The target was a MaoC domain protein dehydratase from Alphaproteobacteria, and the sequence used may represent a single domain of it.

Target sequence: MTRTIATPGQFLEMVGEILGPSEPVTITQKMIDQFAEATGDHQWIHVDVDRASREMPGGKTIAHGYLTLSLLAGLQNAIYRVEGVGRAINYGANKLRLIAPVPVGSQVQLTQTISGAERIDGGVKVSIDNLFTIVGQERPVLAVETIGLFFDEPAA

Starting sequence of the 94-residue minibinder: MSPYQFWEEEGKPYLGVFADKEGGKLSDKAKEIIKIVIEESAKILDVKVSELKINLDPNKAFPAIIELTDDEWDRLFENLEEKVEDKIEKVLRR

A model of the two together, with the target as the first chain:
Amino acid sequence: MTRTIATPGQFLEMVGEILGPSEPVTITQKMIDQFAEATGDHQWIHVDVDRASREMPGGKTIAHGYLTLSLLAGLQNAIYRVEGVGRAINYGANKLRLIAPVPVGSQVQLTQTISGAERIDGGVKVSIDNLFTIVGQERPVLAVETIGLFFDEPAA
Amino acid sequence: MSPYQFWEEEGKPYLGVFADKEGGKLSDKAKEIIKIVIEESAKILDVKVSELKINLDPNKAFPAIIELTDDEWDRLFENLEEKVEDKIEKVLRR
């Protein structure tokens, strides 16, 4: 169920809350190939299915670490939405750890913790701790702190 | 890709050393990196290299794989980067 956050200001009361996990997304070879094409990273470990079947652990290609990170926005949209927002900006990220490879066929979930929130001019600056996990595995595959700016709607 | 990767397969953790093999053979640099990772792992785990469960196969994408317990995985995950980062960087820069 997607959590509704009534206004950007509500984040100020949510520090320490855990949101999610998201519904999982299955990592397909098509997704990996499209990401390789978009970024120019065609390393064989991502795109050469036949070679991976012989040389990789488990016989599978793996997603680019940055592909996993790039799923954040879509997975987050399934976790919460913010009303009363005029603009939302991805301000930055800290402490990115690419912890473990994500084999093709893996089902990836996102769990978020609101780690900080502070009032800024016209909105709220929110820090979120993000953990990406694979269904059936205990350890996370990616961790990152993201910082979002959520500006209130302009006065009507 | 990082020269080493922490990996879990069917609930069994391991540490793999990646080596791309142009021309079908492990380079001298790859062999040095494998040695660095193995030796620093043994130091962190407070064991001899001979006590590590190492699988060597130069024909695999990960020519060196260290099978780990959950505790060993956690200890290496927390400590290995600090011990190997500068050594691996020096090898790769040559």

The site on the target comprised a helical patch (Trp44, Ile45, Arg51, Arg54, Glu55) and loops around Pro57, from Arg97 to Pro101, and around Arg139. All structures and binding outcomes below were computed, and none was measured. Each variant was made from, and compared with, the best binder so far, termed the template.

The Asn59 to Lys variant was predicted to bind about as tightly as the template. Both side chains, in a binder loop, only grazed the target's Glu55, so the added positive charge found no salt bridge. Asn59 was retained.

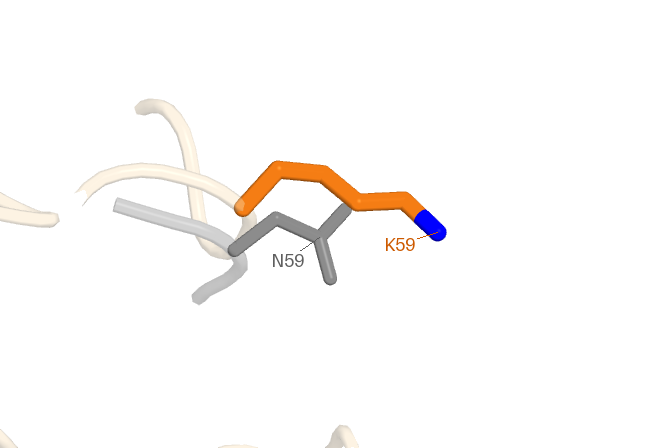
Asn59 to Lys, with no target residue near enough to draw; close-ups show old side chains in gray, new ones in orange and target residues in blue. Each close-up shows one of several predicted models, with close polar atoms joined by dashes; the text follows the consensus of the predictions, so the two can differ.

The predicted affinity of the Lys60 to Glu variant sank below that of the template. This loop lysine had hydrogen-bonded to the backbone of the target's Arg54 and rested against Glu55, whereas the variant could not be placed reliably. Glutamate cannot donate that bond and may have been repelled by Glu55. Lys60 stayed.

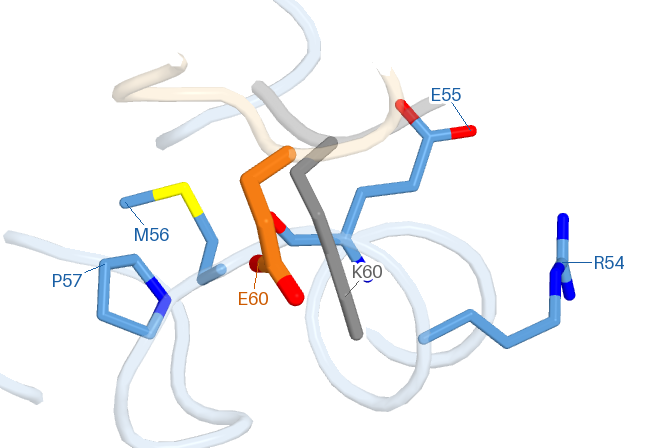
Lys60 to Glu, beside target residues Arg54 and Glu55.

A variant combining Met1 to Arg with Lys60 to His performed worse than the template in the model. Met1, at the binder's N-terminus, had lain against the target's Ile45, and no dependable binding mode remained. Arginine may have suited that hydrophobic spot poorly, or histidine may have been too short to reach the target's Arg54 backbone. Neither change was kept.

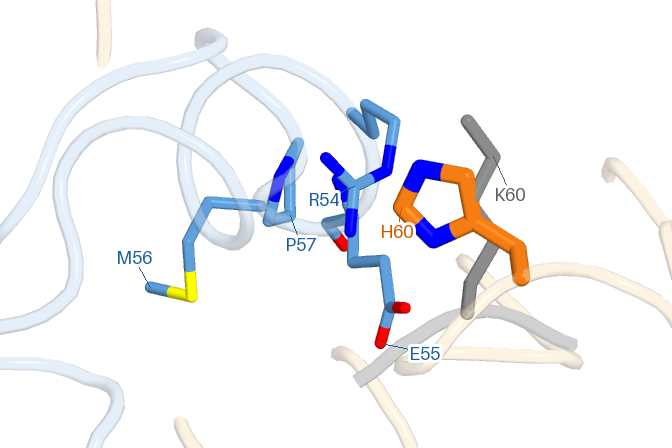
Lys60 to His, beside target residues Arg54 and Glu55.

With Asn59 changed to Thr, computed affinity held. Like asparagine and lysine, threonine merely brushed the target's Glu55, suggesting that this side chain contributed little. The template was unchanged.

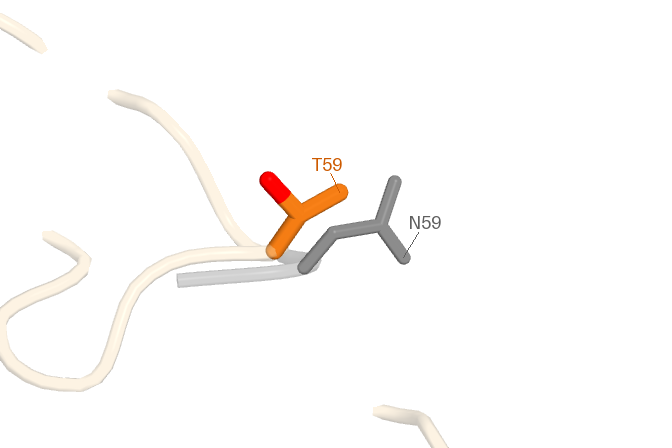
Asn59 to Thr, with no target residue near enough to draw.

Gln5 to Ile together with Asp70 to Ala amounted to a predicted loss for binding. Gln5, in the binder's first strand, had contacted the target's Pro101, and Asp70, in its second helix, had formed a salt bridge with the target's Arg139. The variant's placement was uncertain. Removing the charge pair was a plausible cause, but the changes were not separated, and both were discarded.

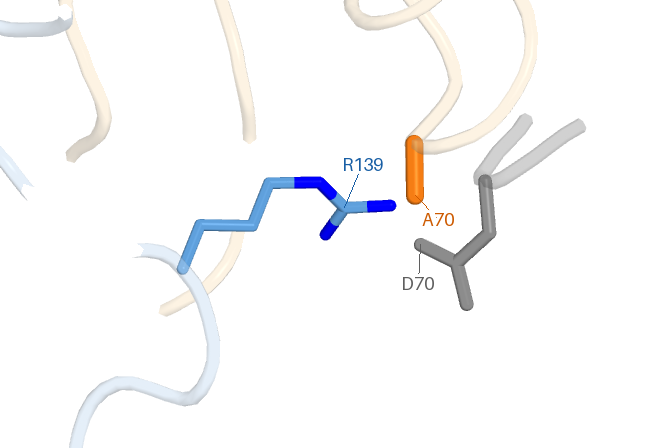
Asp70 to Ala, beside target residue Arg139.

The expected consequence of Trp7 to Phe was weakened binding. From the first strand, the tryptophan had bridged the target's Pro57 and Pro101; with phenylalanine, the model found no reliable arrangement. Proline stacks well on aromatic faces, and the smaller ring probably could not span both loops. Trp7 was retained.

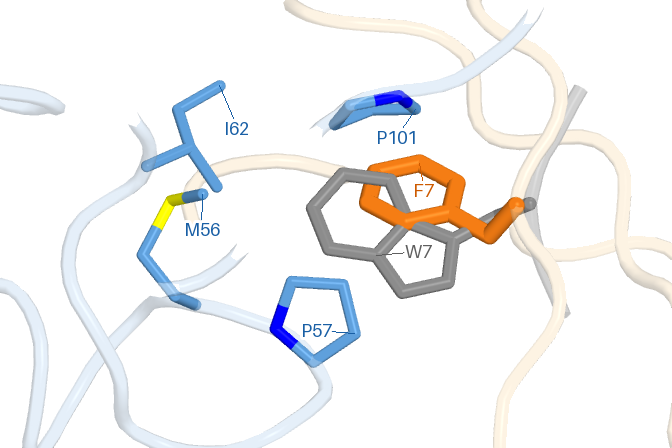
Trp7 to Phe, near target residues Pro57 and Pro101.

The Phe62 to Tyr variant was predicted to bind more tightly than the template. This loop residue kept its contact with the target's Pro57 but lost that with Met56. Elsewhere, binder Phe6 gained a backbone-to-backbone hydrogen bond with the target's Ile99, and binder Pro13 met the target's Arg139. The added hydroxyl had no evident partner, so the benefit may have come from a subtle reseating of the binder. This variant became the template.

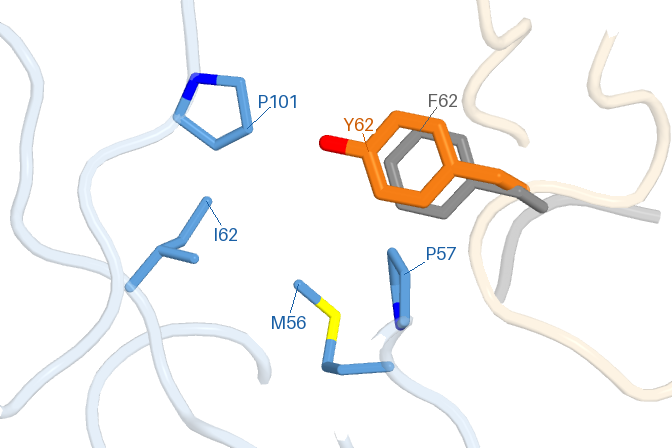
Phe62 to Tyr, near target residues Met56 and Pro57.

The modelled affinity of the Tyr62 to Asn variant fell far below that of the template. The ring that had covered the target's Pro57 was gone, and the complex could not be modelled with confidence. A small polar amide presumably could not replace the aromatic surface. Tyr62 stayed.

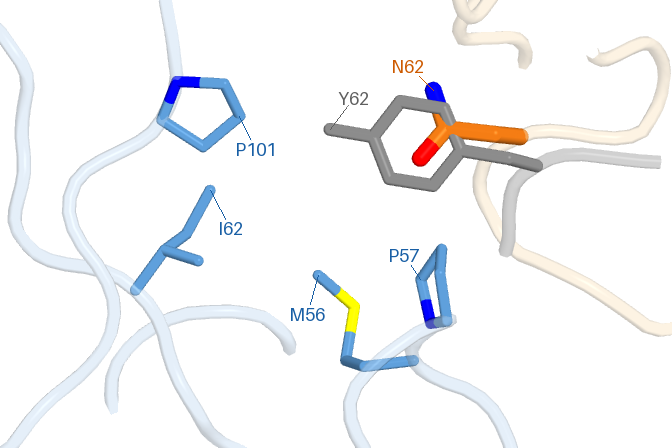
Tyr62 to Asn, near target residues Met56 and Pro57.

Against the target, the Phe6 to Leu variant was predicted to outperform the template. This first-strand position kept its backbone hydrogen bond with the target's Ile99, while binder Met1 and Trp73 gained contacts with the target's Leu98 and Ile99, respectively. The smaller side chain may have let its neighbors settle closer, although its own contacts did not explain the gain. Leu6 was carried forward.

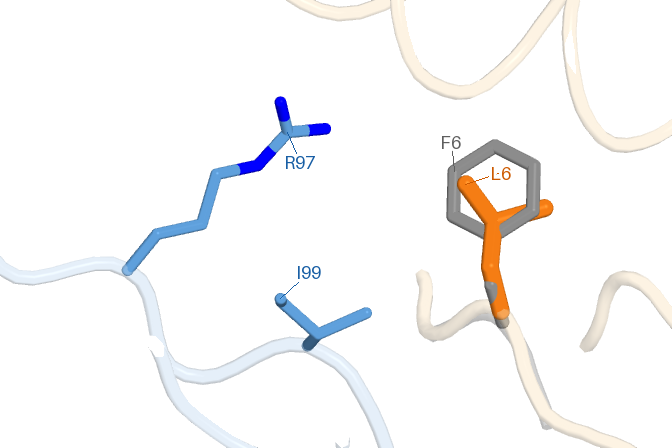
Phe6 to Leu, near target residues Arg97 and Ile99.

When Tyr62 to Trp was combined with Ile65 to Phe, predicted affinity decreased sharply. Tyr62 had rested on the target's Pro57, which Ile65, in the binder's fourth strand, only skimmed. No trustworthy placement emerged. Enlarging both residues may have crowded this loop, though neither could be blamed alone, and neither was adopted.

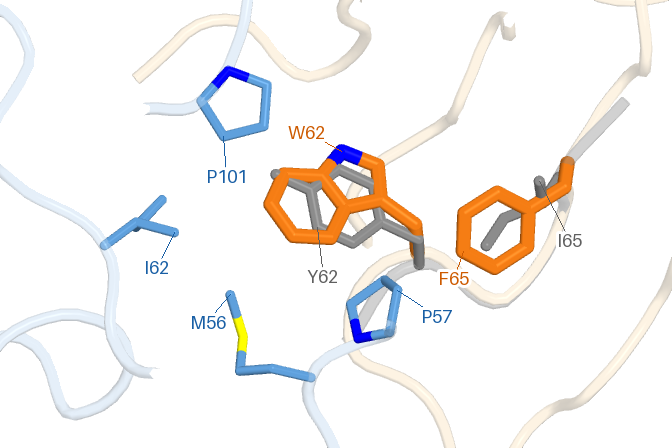
Tyr62 to Trp and Ile65 to Phe, near target residues Met56, Pro57 and Pro101.

Trp73 to Tyr appeared neutral for binding in the model. In the second helix, tryptophan had touched the target's Ile99 and Arg139; tyrosine reached only Arg139, and binder Met1 left the target's Leu98. An aromatic face against the arginine was apparently sufficient. The template kept Trp73.

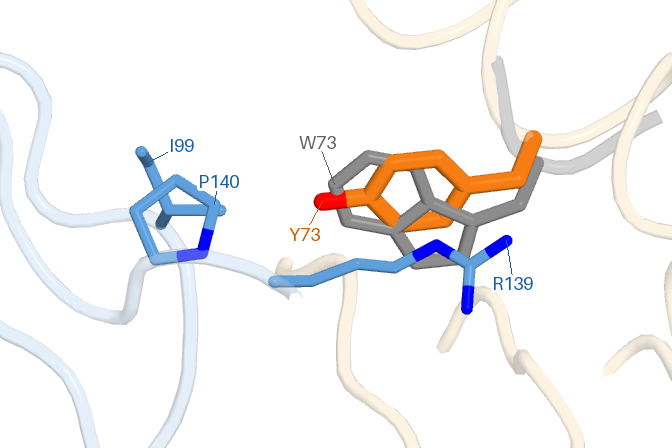
Trp73 to Tyr, near target residues Ile99 and Arg139.

Glu9 to Leu with Asp70 to Thr resulted in weaker predicted binding. In the first strand, Glu9 had scarcely reached the target's Gly58, whereas leucine lay against Pro57, and other binder residues added contacts with that loop. However, Thr70 gave up the salt bridge to the target's Arg139, binder Leu6 lost its hydrogen bond to the target's Ile99, and contacts with the target's Leu98 and Ala100 disappeared. Extra hydrophobic packing seemingly did not repay these losses, and the pair was rejected.

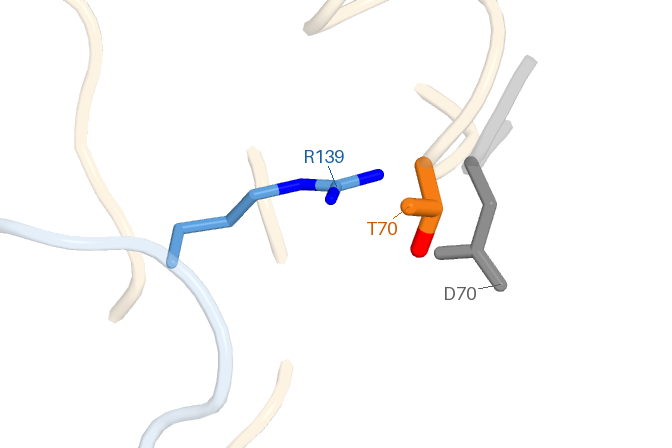
Asp70 to Thr, beside target residue Arg139.

The variant carrying Ser50 to Asp and Trp73 to Tyr was expected to bind about as tightly as the template. Loop position 50 had no persistent target contact with either side chain. Tyr73 again kept the target's Arg139 but not Ile99, and binder Met1 again left the target's Leu98, so the aspartate seemed to add nothing. Neither change was kept.

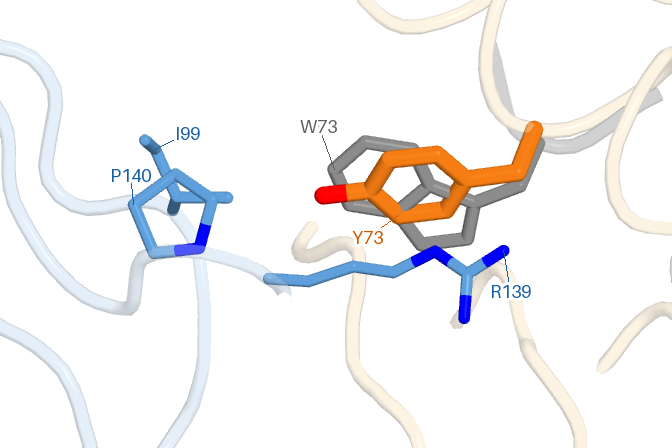
Trp73 to Tyr, near target residues Ile99, Arg139 and Pro140.

With Glu8 to Pro and Phe77 to Asp, computed affinity dropped below that of the template. Glu8, in the first strand, had contacted the target's Gln137 and made a salt bridge and a hydrogen bond to Arg139; proline offered only nonpolar contact with Ala100 and Arg139. In the second helix, Asp77 exchanged packing on the target's Arg97 and Ile99 for a salt bridge with Arg97. The binder shifted, gaining some packing elsewhere but losing the bond from its Leu6 to the target's Ile99. Either the proline, which lacks a backbone NH, or the missing ring could have been responsible. Both changes were discarded.

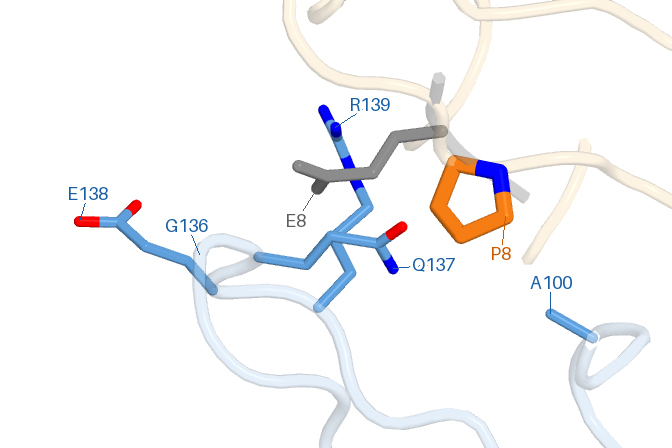
Glu8 to Pro, near target residues Ala100, Gln137 and Arg139.

The Gln5 to Asn variant performed better than the template in the model. Glutamine had lain against the target's Ala100 and Pro101; asparagine kept Pro101 and hydrogen-bonded to the Ile99 backbone. Binder Met1 moved from the target's Leu98 to Ile45 and Ile62. The shorter side chain probably positioned its amide to reinforce the neighboring backbone bond from binder Leu6. Asn5 entered the template.

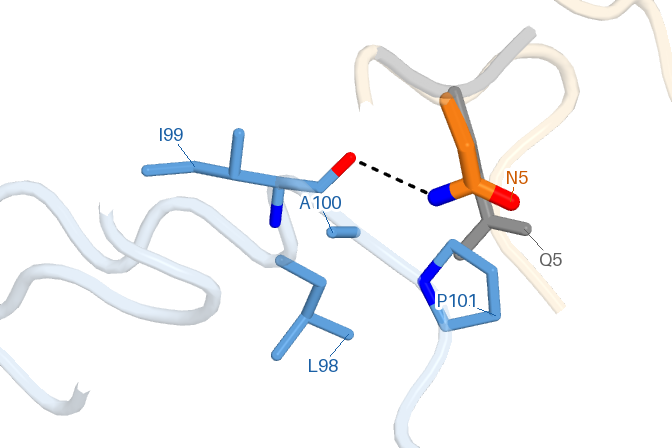
Gln5 to Asn, near target residues Ile99, Ala100 and Pro101.

As a result of Pro13 to Leu and Phe77 to Tyr, predicted affinity increased. Leu13, in the second strand, leaned on the target's Arg139 as proline had. Tyr77 preserved the packing on the target's Arg97 and Ile99 and added a backbone hydrogen bond with Arg97. Binder Glu8 gained a backbone hydrogen bond with the target's Gln137 and lost its salt bridge to Arg139, which now paired with binder Asp74. Adding polar contacts while preserving packing may have helped, but the credit could not be divided. Both changes were kept.

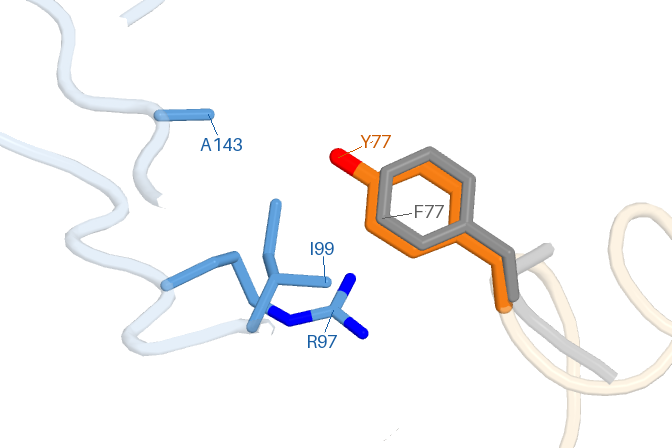
Phe77 to Tyr, near target residues Arg97, Ile99 and Ala143.

This variant was the best overall, with a confidently modelled interface and far better predicted binding than the starting design. It carried Gln5 to Asn, Phe6 to Leu, Pro13 to Leu, Phe62 to Tyr and Phe77 to Tyr.

Final sequence: MSPYNLWEEEGKLYLGVFADKEGGKLSDKAKEIIKIVIEESAKILDVKVSELKINLDPNKAYPAIIELTDDEWDRLYENLEEKVEDKIEKVLRR

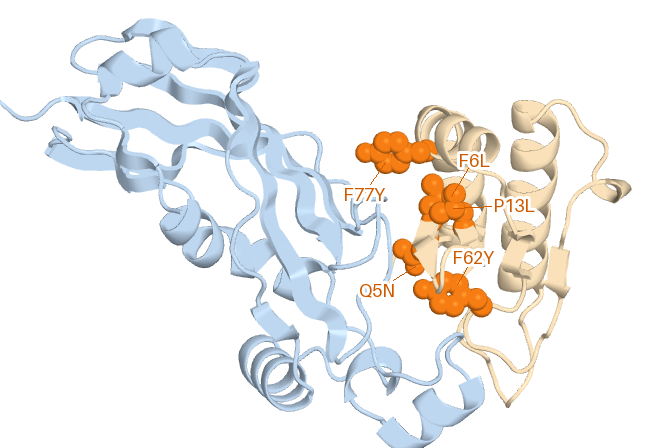
The final complex, with the target in pale blue, the binder in pale orange and side chains differing from the start as orange spheres.

Overall, the predictions favored a binder whose first strand hydrogen-bonded to the target's Ile99 backbone, with a short amide at position 5 and leucine over phenylalanine at 6. The target's prolines called for aromatics of the proper size, Trp at binder position 7 and Tyr at 62, while its Arg54 backbone and Glu55 suited Lys at 60. The target's Arg139 was best surrounded by binder Glu8, Leu13, Asp70, Asp74 and Trp or Tyr at 73, and its Arg97 and Ile99 by an aromatic at 77, although most evidence for these came from paired changes or contacts alone. Binder positions 50 and 59 tolerated the substitutions tried. The predictions argued against smaller side chains at 7 or 62, an acid at 60 and added bulk at 62 and 65 together, as well as combinations that removed the charge at 70 or broke the backbone bond to the target's Ile99.